# Designing a minibinder against ribonuclease VapC

Target, the bacterial ribonuclease VapC: MALRLSLDTSFLIDLQRERLKSERDGPAHRFLRRHADAELFLSTVALGEFAEGFADTEDAIVRAVREQHTLVAIDEATALTYAGILRRLRRSGRLIGTNDLWIGVSSLTHGLAVVTANPEHFRRIDGLHVIAHREQGP

Starting binder, 84 residues: SMEKAVAEVSKLLDEIKALAESEEAKKLAAETKSLVQAGASYNEIGDRFDQLAEALKDVDNPEIKDRMDTVAWALIFNFDRADN

The two are predicted to dock like this:
């Protein structure tokens, strides 16, 4: 069954690092090959985090990332779900970073699994399918 | 589609060849294009593309850089996922 995957900023950073070092069998590359039939999504929050690392948001790499993914914006359902989850996390003392929460909640409300190098905070979001690409075997 | 990706990458490699000044870079661009059109494995295409990138590493030409970056990411998302 094909997965619908939301790629976190850390995944894209790993992929770029692997490309620059010609490590075409690194964890991010292997993940993409293993899930060749997956539909790829990208939160606009994750896009912004990734693009911030470039001097120009019109850089060819930023354009390529925008073109190779279905972009997921923060819609009303996501915003309202975010508020509820944030309130719950605050009350339980289990706050996570703001951008991670937006990425995670937008993934949850769109039925997407989030793919990340940093799964621990995403796993605080109940019902979210979290995939740690670095923990997948060779 | 793979056919569209092959056409786009091939066009970019032709443009890189035309922009490159060294005979080595021109040859590597043509060889990379030939591998793409032949449906070679991602590792084969990637190895030749990396040689092209090495040959161009000291070239300060934004048009070359833009096209090389575009090809690199197209190879990752369209060719790495192919089972050759």
């Amino acid at each position: 069954m094909a997965l619908r995957l939301s790629l976190d900023t850390s995944f894209l950073i790993d992929l770029q690092r692997e490309r620059l070092k010609s490590e075409r069998d690194g964890p991010a590359h292997r993940f993409l090959r293993r899930h060749a039939d997956a539909e790829l999504f990208l939160s606009t929050v994750a896009l912004g985090e990734f693009a911030e690392g470039f001097a120009d948001t019109e850089d060819a790499i930023v354009r390529a990332v925008r073109e190779q993914h279905t972009l997921v914006a923060i819609d009303e359902a996501t915003a309202l779900t975010y508020a509820g989850i944030l309130r719950r996390l605050r009350r339980s003392g289990r706050l996570i970073g703001t951008n991670d929460l937006w990425i995670g909640v937008s993934s949850l409300t769109h039925g997407l699994a989030v793919v990340t190098a940093n799964p621990e905070h995403f796993r605080r979001i109940d019902g979210l399918h979290v995939i740690a690409h670095r923990e997948q075997g060779p | 589609s793979m056919e569209k990706a092959v056409a786009e990458v091939s066009k970019l490699l032709d443009e890189i060849k035309a922009l490159a000044e060294s005979e080595e870079a021109k040859k590597l661009a043509a060889e990379t294009k030939s591998l793409v059109q032949a449906g070679a494995s991602y590792n084969e295409i990637g190895d030749r593309f990396d040689q092209l990138a090495e040959a161009l590493k000291d070239v300060d030409n934004p048009e070359i850089k833009d096209r090389m970056d575009t090809v690199a990411w197209a190879l990752i998302f369209n060719f790495d996922r192919a089972d050759n």

All structures and binding outcomes here are computed, not measured.

## The site

The binder's fourth helix lays W73, I76 and F77 on a largely nonpolar surface that includes target L15, L32, L40 and I61. Around it, D47 and D50 form salt bridges with target R24, D66 with target R63, and D80 with target R33.

Target residues are always marked as such; all others belong to the binder. Each variant is built on the running best, initially the starting binder, and its mutations are kept only where stated.

## The nonpolar surface and its charged rim

Problem: Is this binder improved by D50N+D66M+W73V?

Solution: It appears not; predicted binding worsens. W73 spreads over the nonpolar surface and hydrogen bonds to target Q16, whereas the small valine reaches only target A64 and V65. The salt bridges of D50 and D66 also go, so the cost cannot be assigned to one mutation.

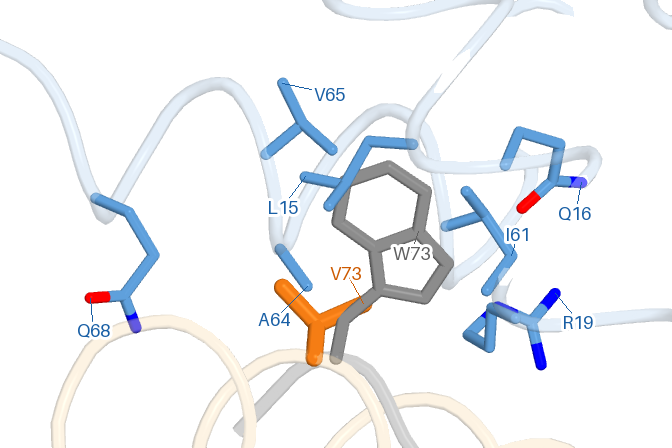
W73V, with the old side chain gray, the new one orange, and target residues including Q16, A64 and V65 blue. The close-ups each come from a single predicted structure, whose polar contacts are dashed; the text follows the consensus of the predictions, so the two can differ.

Problem: How does the D50W+F77E variant stack up against the running best on binding?

Solution: Far behind it in the prediction, with no reliable bound structure. Plausibly, a charged glutamate is costly among target L15, L32 and L40, and tryptophan cannot replace the salt bridge to target R24.

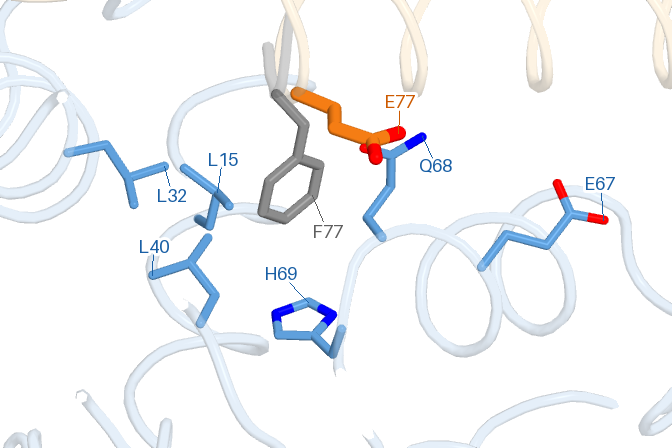
F77E, laid onto the earlier pose, with target L15, L32 and L40.

Problem: How should the D66Q+F77A+D80A variant be ranked against the running best in binding the target?

Solution: Far below it, as modelled, and its placement is uncertain. The mutations remove an aromatic ring and the acids paired with target R63 and R33; any of these losses could matter.

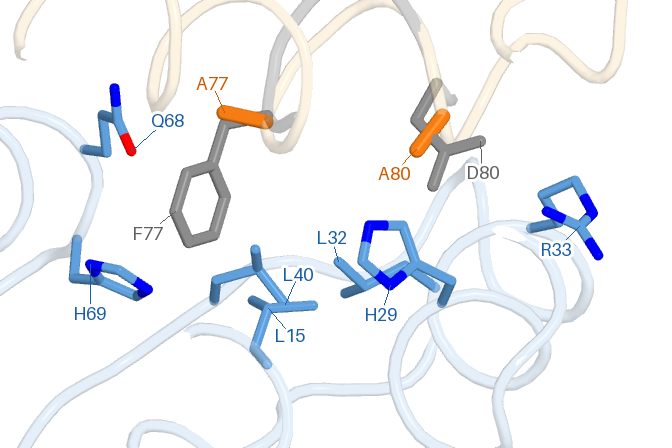
F77A+D80A with target L15, L32, R33 and L40.

Problem: If D47E+F77Y+D80H were made, would binding to the target suffer?

Solution: No, predicted binding improves, and all three mutations are kept. Y77 retains most of the phenylalanine's packing and adds a hydrogen bond to target H69. H80 trades a salt bridge for hydrogen bonds to target R33 and the backbone of target H29. E47 only grazes target R24, so the other two seem likelier contributors.

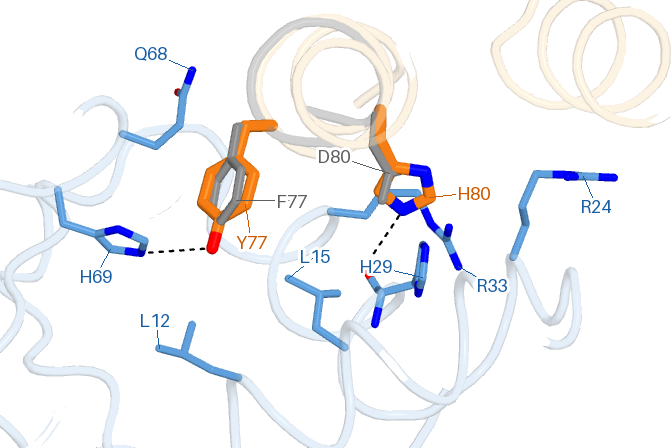
F77Y+D80H with target H29, R33 and H69.

## The polar edges

Problem: How would binding to the target shift if the binder took on N78H?

Solution: It is predicted to stay about the same. Asparagine hardly reaches target Q68, while histidine packs against it and forms a hydrogen bond. An added contact need not bring a gain.

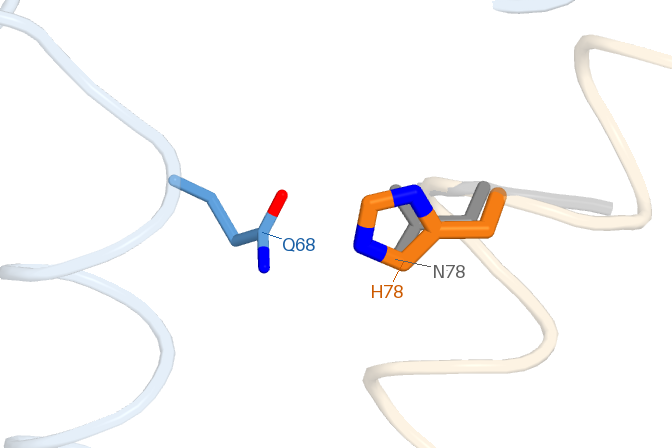
N78H beside target Q68.

Problem: Is this binder improved by D50Q+D66M+N84F?

Solution: It appears not; computed binding weakens. Q50 hydrogen bonds to target S22 and R24, and M66 rests on target A60, but neither can form a salt bridge, which may explain the decline. Position 84 also loses contact with target R33, and H80 loses its hydrogen bonds.

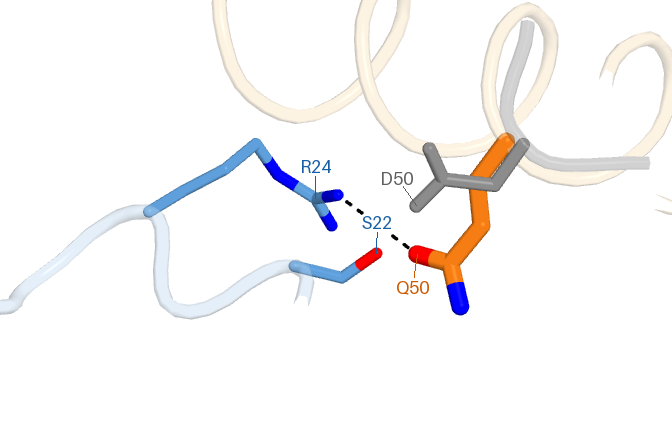
D50Q beside target S22 and R24.

Problem: How does the A72G+N78D variant stack up against the running best on binding?

Solution: Roughly level, by prediction. Glycine gives up most of alanine's contact with target R19, and D78 makes no lasting contact, while R81 gains a hydrogen bond to the backbone of target H35. Neither replaced side chain seems essential.

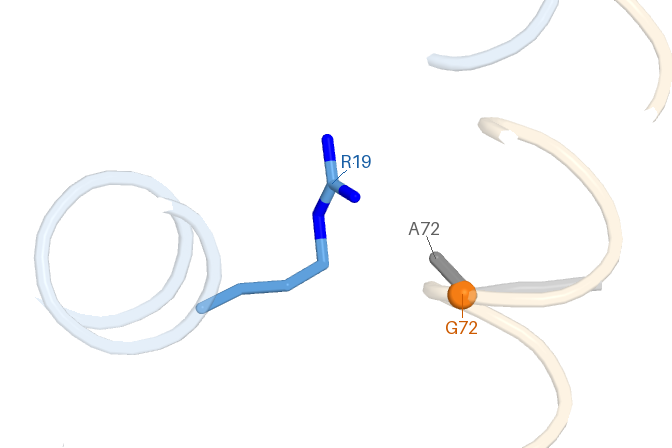
A72G beside target R19.

Problem: How should the H80L variant be ranked against the running best in binding the target?

Solution: Above it in predicted binding, so L80 is carried forward. Leucine loses histidine's hydrogen bonds but packs against target L32 as well as target H29 and R33. Y42 also gains a hydrogen bond to target H29. Better packing and nearby adjustments may outweigh the lost bonds.

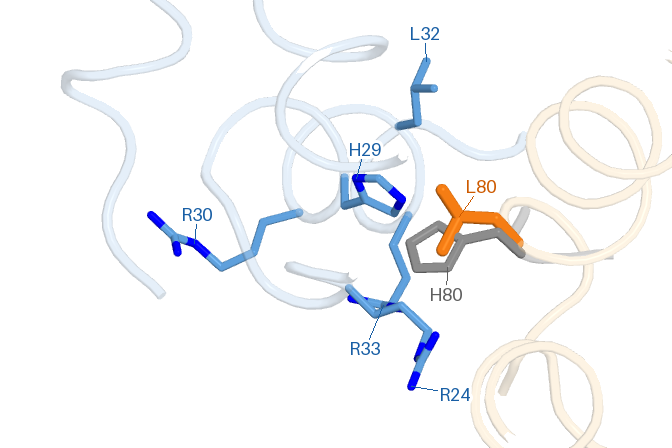
H80L with target H29, L32 and R33.

## The leucine patch and neighbouring loops

Problem: If N78H+R81W were made, would binding to the target suffer?

Solution: Yes, it is expected to suffer. R81 hydrogen bonds to the backbone of target H35, A36 and A38, a role suited to arginine's long reach and several donors. Tryptophan keeps only some packing. H78 again bonds to target Q68 and was neutral earlier, making R81W the likelier cause.

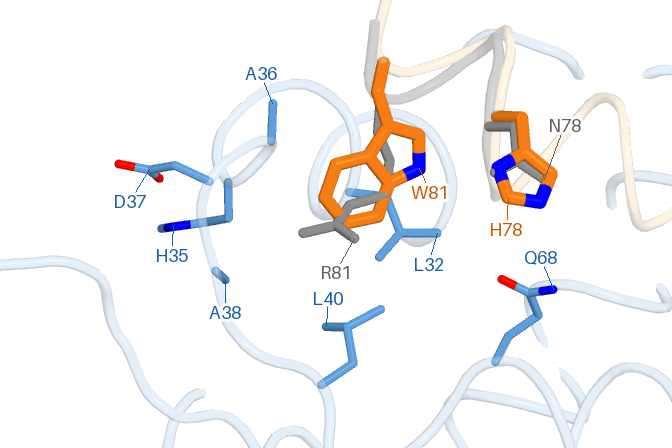
N78H+R81W with target H35, A36, A38 and Q68.

Problem: How would binding to the target shift if the binder took on Y42H+D69N+Y77W?

Solution: It is predicted to weaken sharply. W77 touches more of the target's leucines but lacks the hydrogen bond to target H69. H42 loses target H29, while N69 stays against target I61. The broader packing apparently fails to offset the losses.

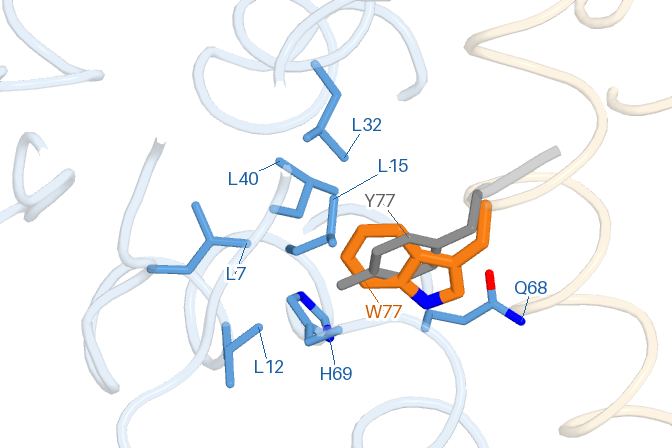
Y77W with target L7, L15, L32, L40 and H69.

Problem: Is this binder improved by A72V+Y77R?

Solution: It appears not; modelled binding is far worse, and no dependable complex emerges. Arginine would bring a charge to the leucine patch, a likely penalty, although the bulkier valine beside target R19 may contribute.

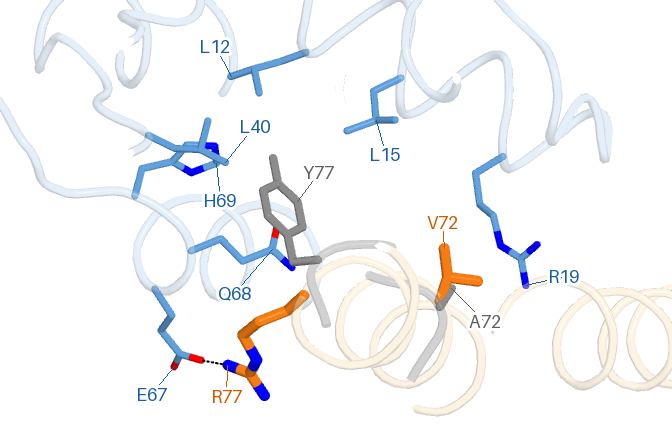
A72V+Y77R with target R19, L40 and H69.

Problem: How does the E47M+A72K+R81N variant stack up against the running best on binding?

Solution: Far behind it, as computed, with a structure too uncertain to interpret. K72 might be repelled by target R19, and N81 is probably too short to reproduce arginine's loop contacts. E47 has little contact to lose.

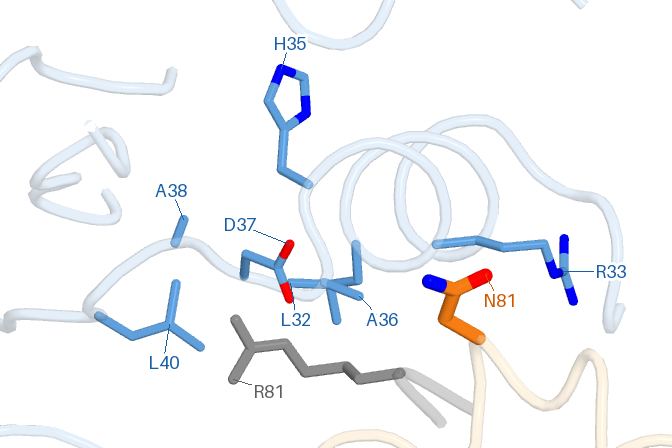
R81N with target H35, A36 and A38.

Problem: How should the Y42I+Y77H variant be ranked against the running best in binding the target?

Solution: Far below it in the prediction. I42 lets go of target R24 and H29. The smaller, more polar H77 stays against target Q68 and H69, but loses the hydrogen bond and the contact with target L40. Either tyrosine could be the important loss.

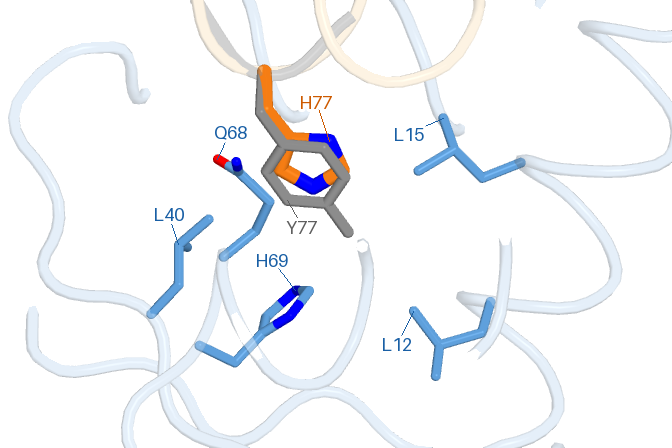
Y77H with target L40, Q68 and H69.

Problem: If F49Y+L80N were made, would binding to the target suffer?

Solution: No, it is predicted to improve, and both mutations join the running best. N80 hydrogen bonds to target R33 and the backbone of target H29, and I76 regains contact with target H29. Histidine made the same bonds yet trailed leucine, so asparagine's compact shape may matter. Y49 only brushes target R19, but its contribution cannot be excluded.

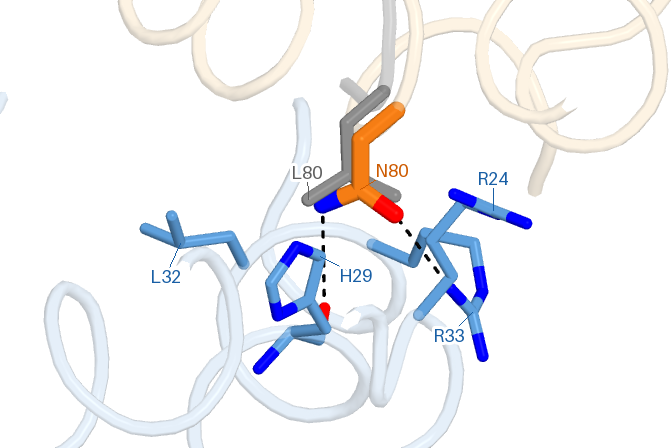
L80N with target H29, L32 and R33.

Problem: How would binding to the target shift if the binder took on Y77S?

Solution: It is expected to weaken greatly. Serine hydrogen bonds to target Q68, but loses the packing against target L15, L32 and L40 and the bond to target H69. This lone mutation isolates position 77 and suggests that a hydroxyl needs the ring beneath it.

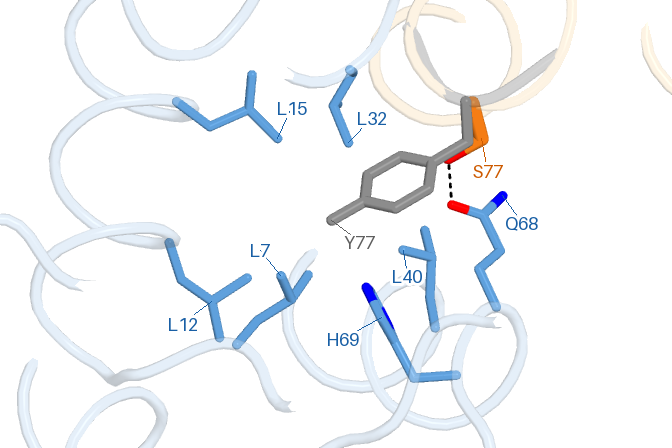
Y77S with target L15, L32, L40, Q68 and H69.

## Contacts from the third and fourth helices

Problem: Is this binder improved by G46V+N84K?

Solution: It appears not; predicted binding declines. The backbone hydrogen bond from G46 to target R24 gives way to valine packing, perhaps because a branched side chain blocks close approach. K84 loses only faint contacts, though its charge near target R33 could also count.

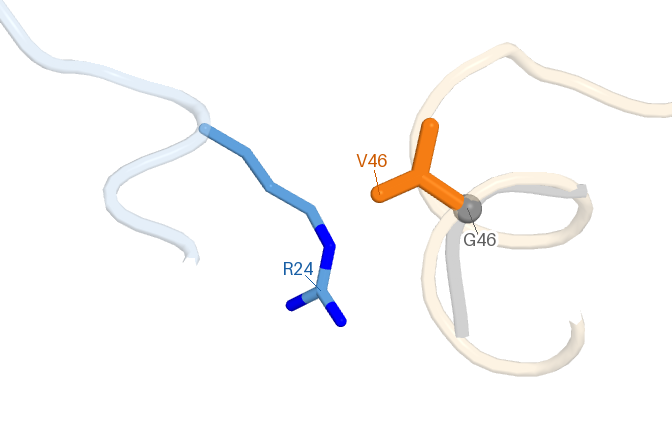
G46V beside target R24.

Problem: How does the Y42Q+N43D+Y77M variant stack up against the running best on binding?

Solution: Far behind it, as modelled. Methionine is nonpolar yet packs only against target Q68, suggesting that a flexible chain substitutes poorly for the ring. Q42 loses target H29, position 43 stays marginal, and the D66 salt bridge disappears, so the causes may be several.

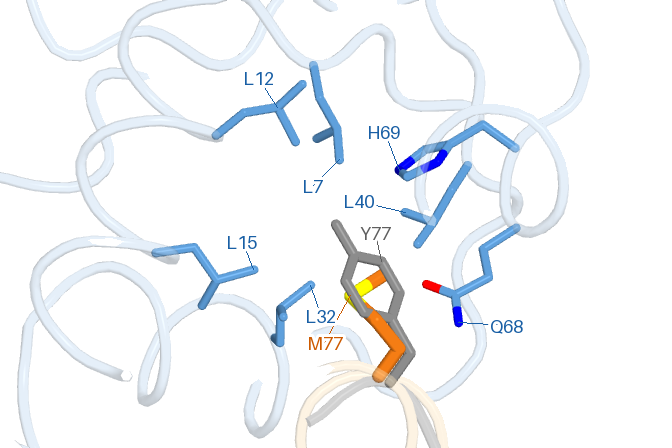
Y77M with target L15, L40, Q68 and H69.

Problem: How should the Y77G+R81A variant be ranked against the running best in binding the target?

Solution: Far below it by prediction, with no trustworthy placement. Both side chains that contact target L32 and L40 are cut away, along with their hydrogen bonds, probably leaving that patch uncovered.

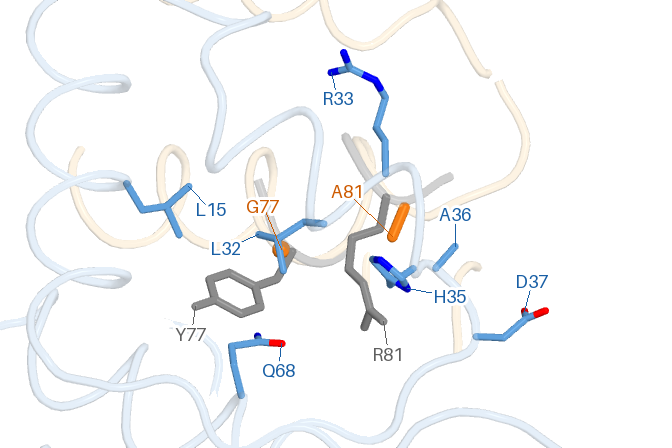
Y77G+R81A, laid onto the earlier pose, with target L15, L32 and A36.

Problem: If N43L+R81I were made, would binding to the target suffer?

Solution: No, it is predicted to hold steady. I81 loses the hydrogen bonds to the target's loop, while L43 gains packing against target R24. Either the changes offset each other, or R81 matters less than its contacts suggest.

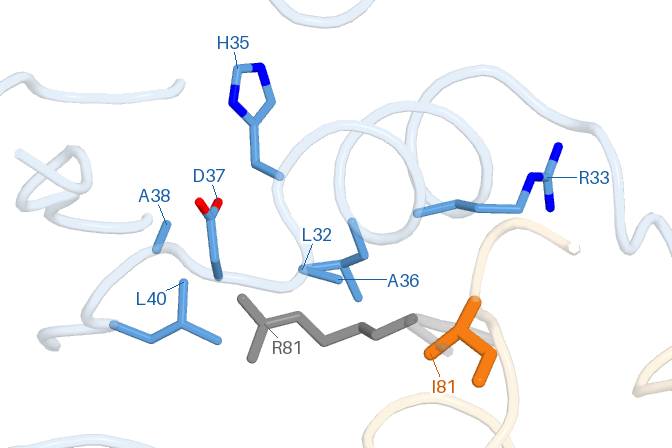
R81I with target R33, H35, A36 and A38.

## The whole interface

The overall best design carries D47E+F49Y+F77Y+D80N. It is predicted to bind far better than the start, with a confidently modelled interface.

Final binder: SMEKAVAEVSKLLDEIKALAESEEAKKLAAETKSLVQAGASYNEIGERYDQLAEALKDVDNPEIKDRMDTVAWALIYNFNRADN

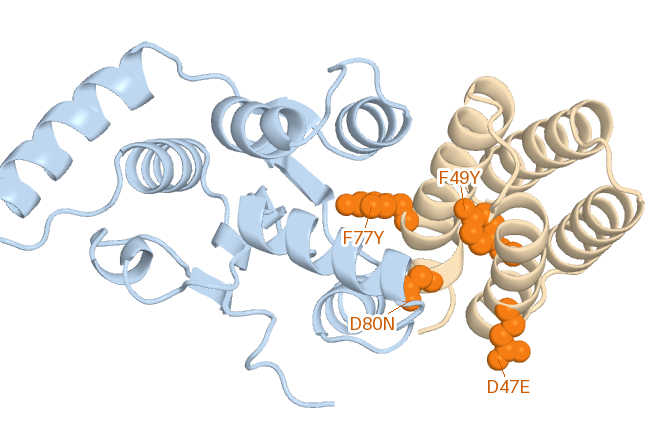
The final complex, with the target pale blue, the binder pale orange, and side chains that differ from the start as orange spheres.

## What VapC wants from a binder

The predictions favor an aromatic core on the fourth helix. Tyrosine at 77 covers target L15, L32 and L40 while hydrogen bonding to target H69. Every variant with a small, charged, flexible or differently shaped replacement for it fares far worse, though only serine is tested alone. W73 and I76 complete the core, with less direct evidence for their importance.

At the rim, the predictions favor a neutral residue at 80: leucine does well, and asparagine, together with Y49, does better. They also support keeping Y42 against target H29, glycine at 46 beside target R24, and acids at 50 and 66 facing target R24 and R63, although this evidence comes from combined mutations. Arginine at 81 suits the target's loop but seems replaceable in some settings, and position 78 appears tolerant.

Above all, the predictions argue against placing charge in the leucine patch or shrinking the aromatic core, and more tentatively against adding bulk at 46 or 72.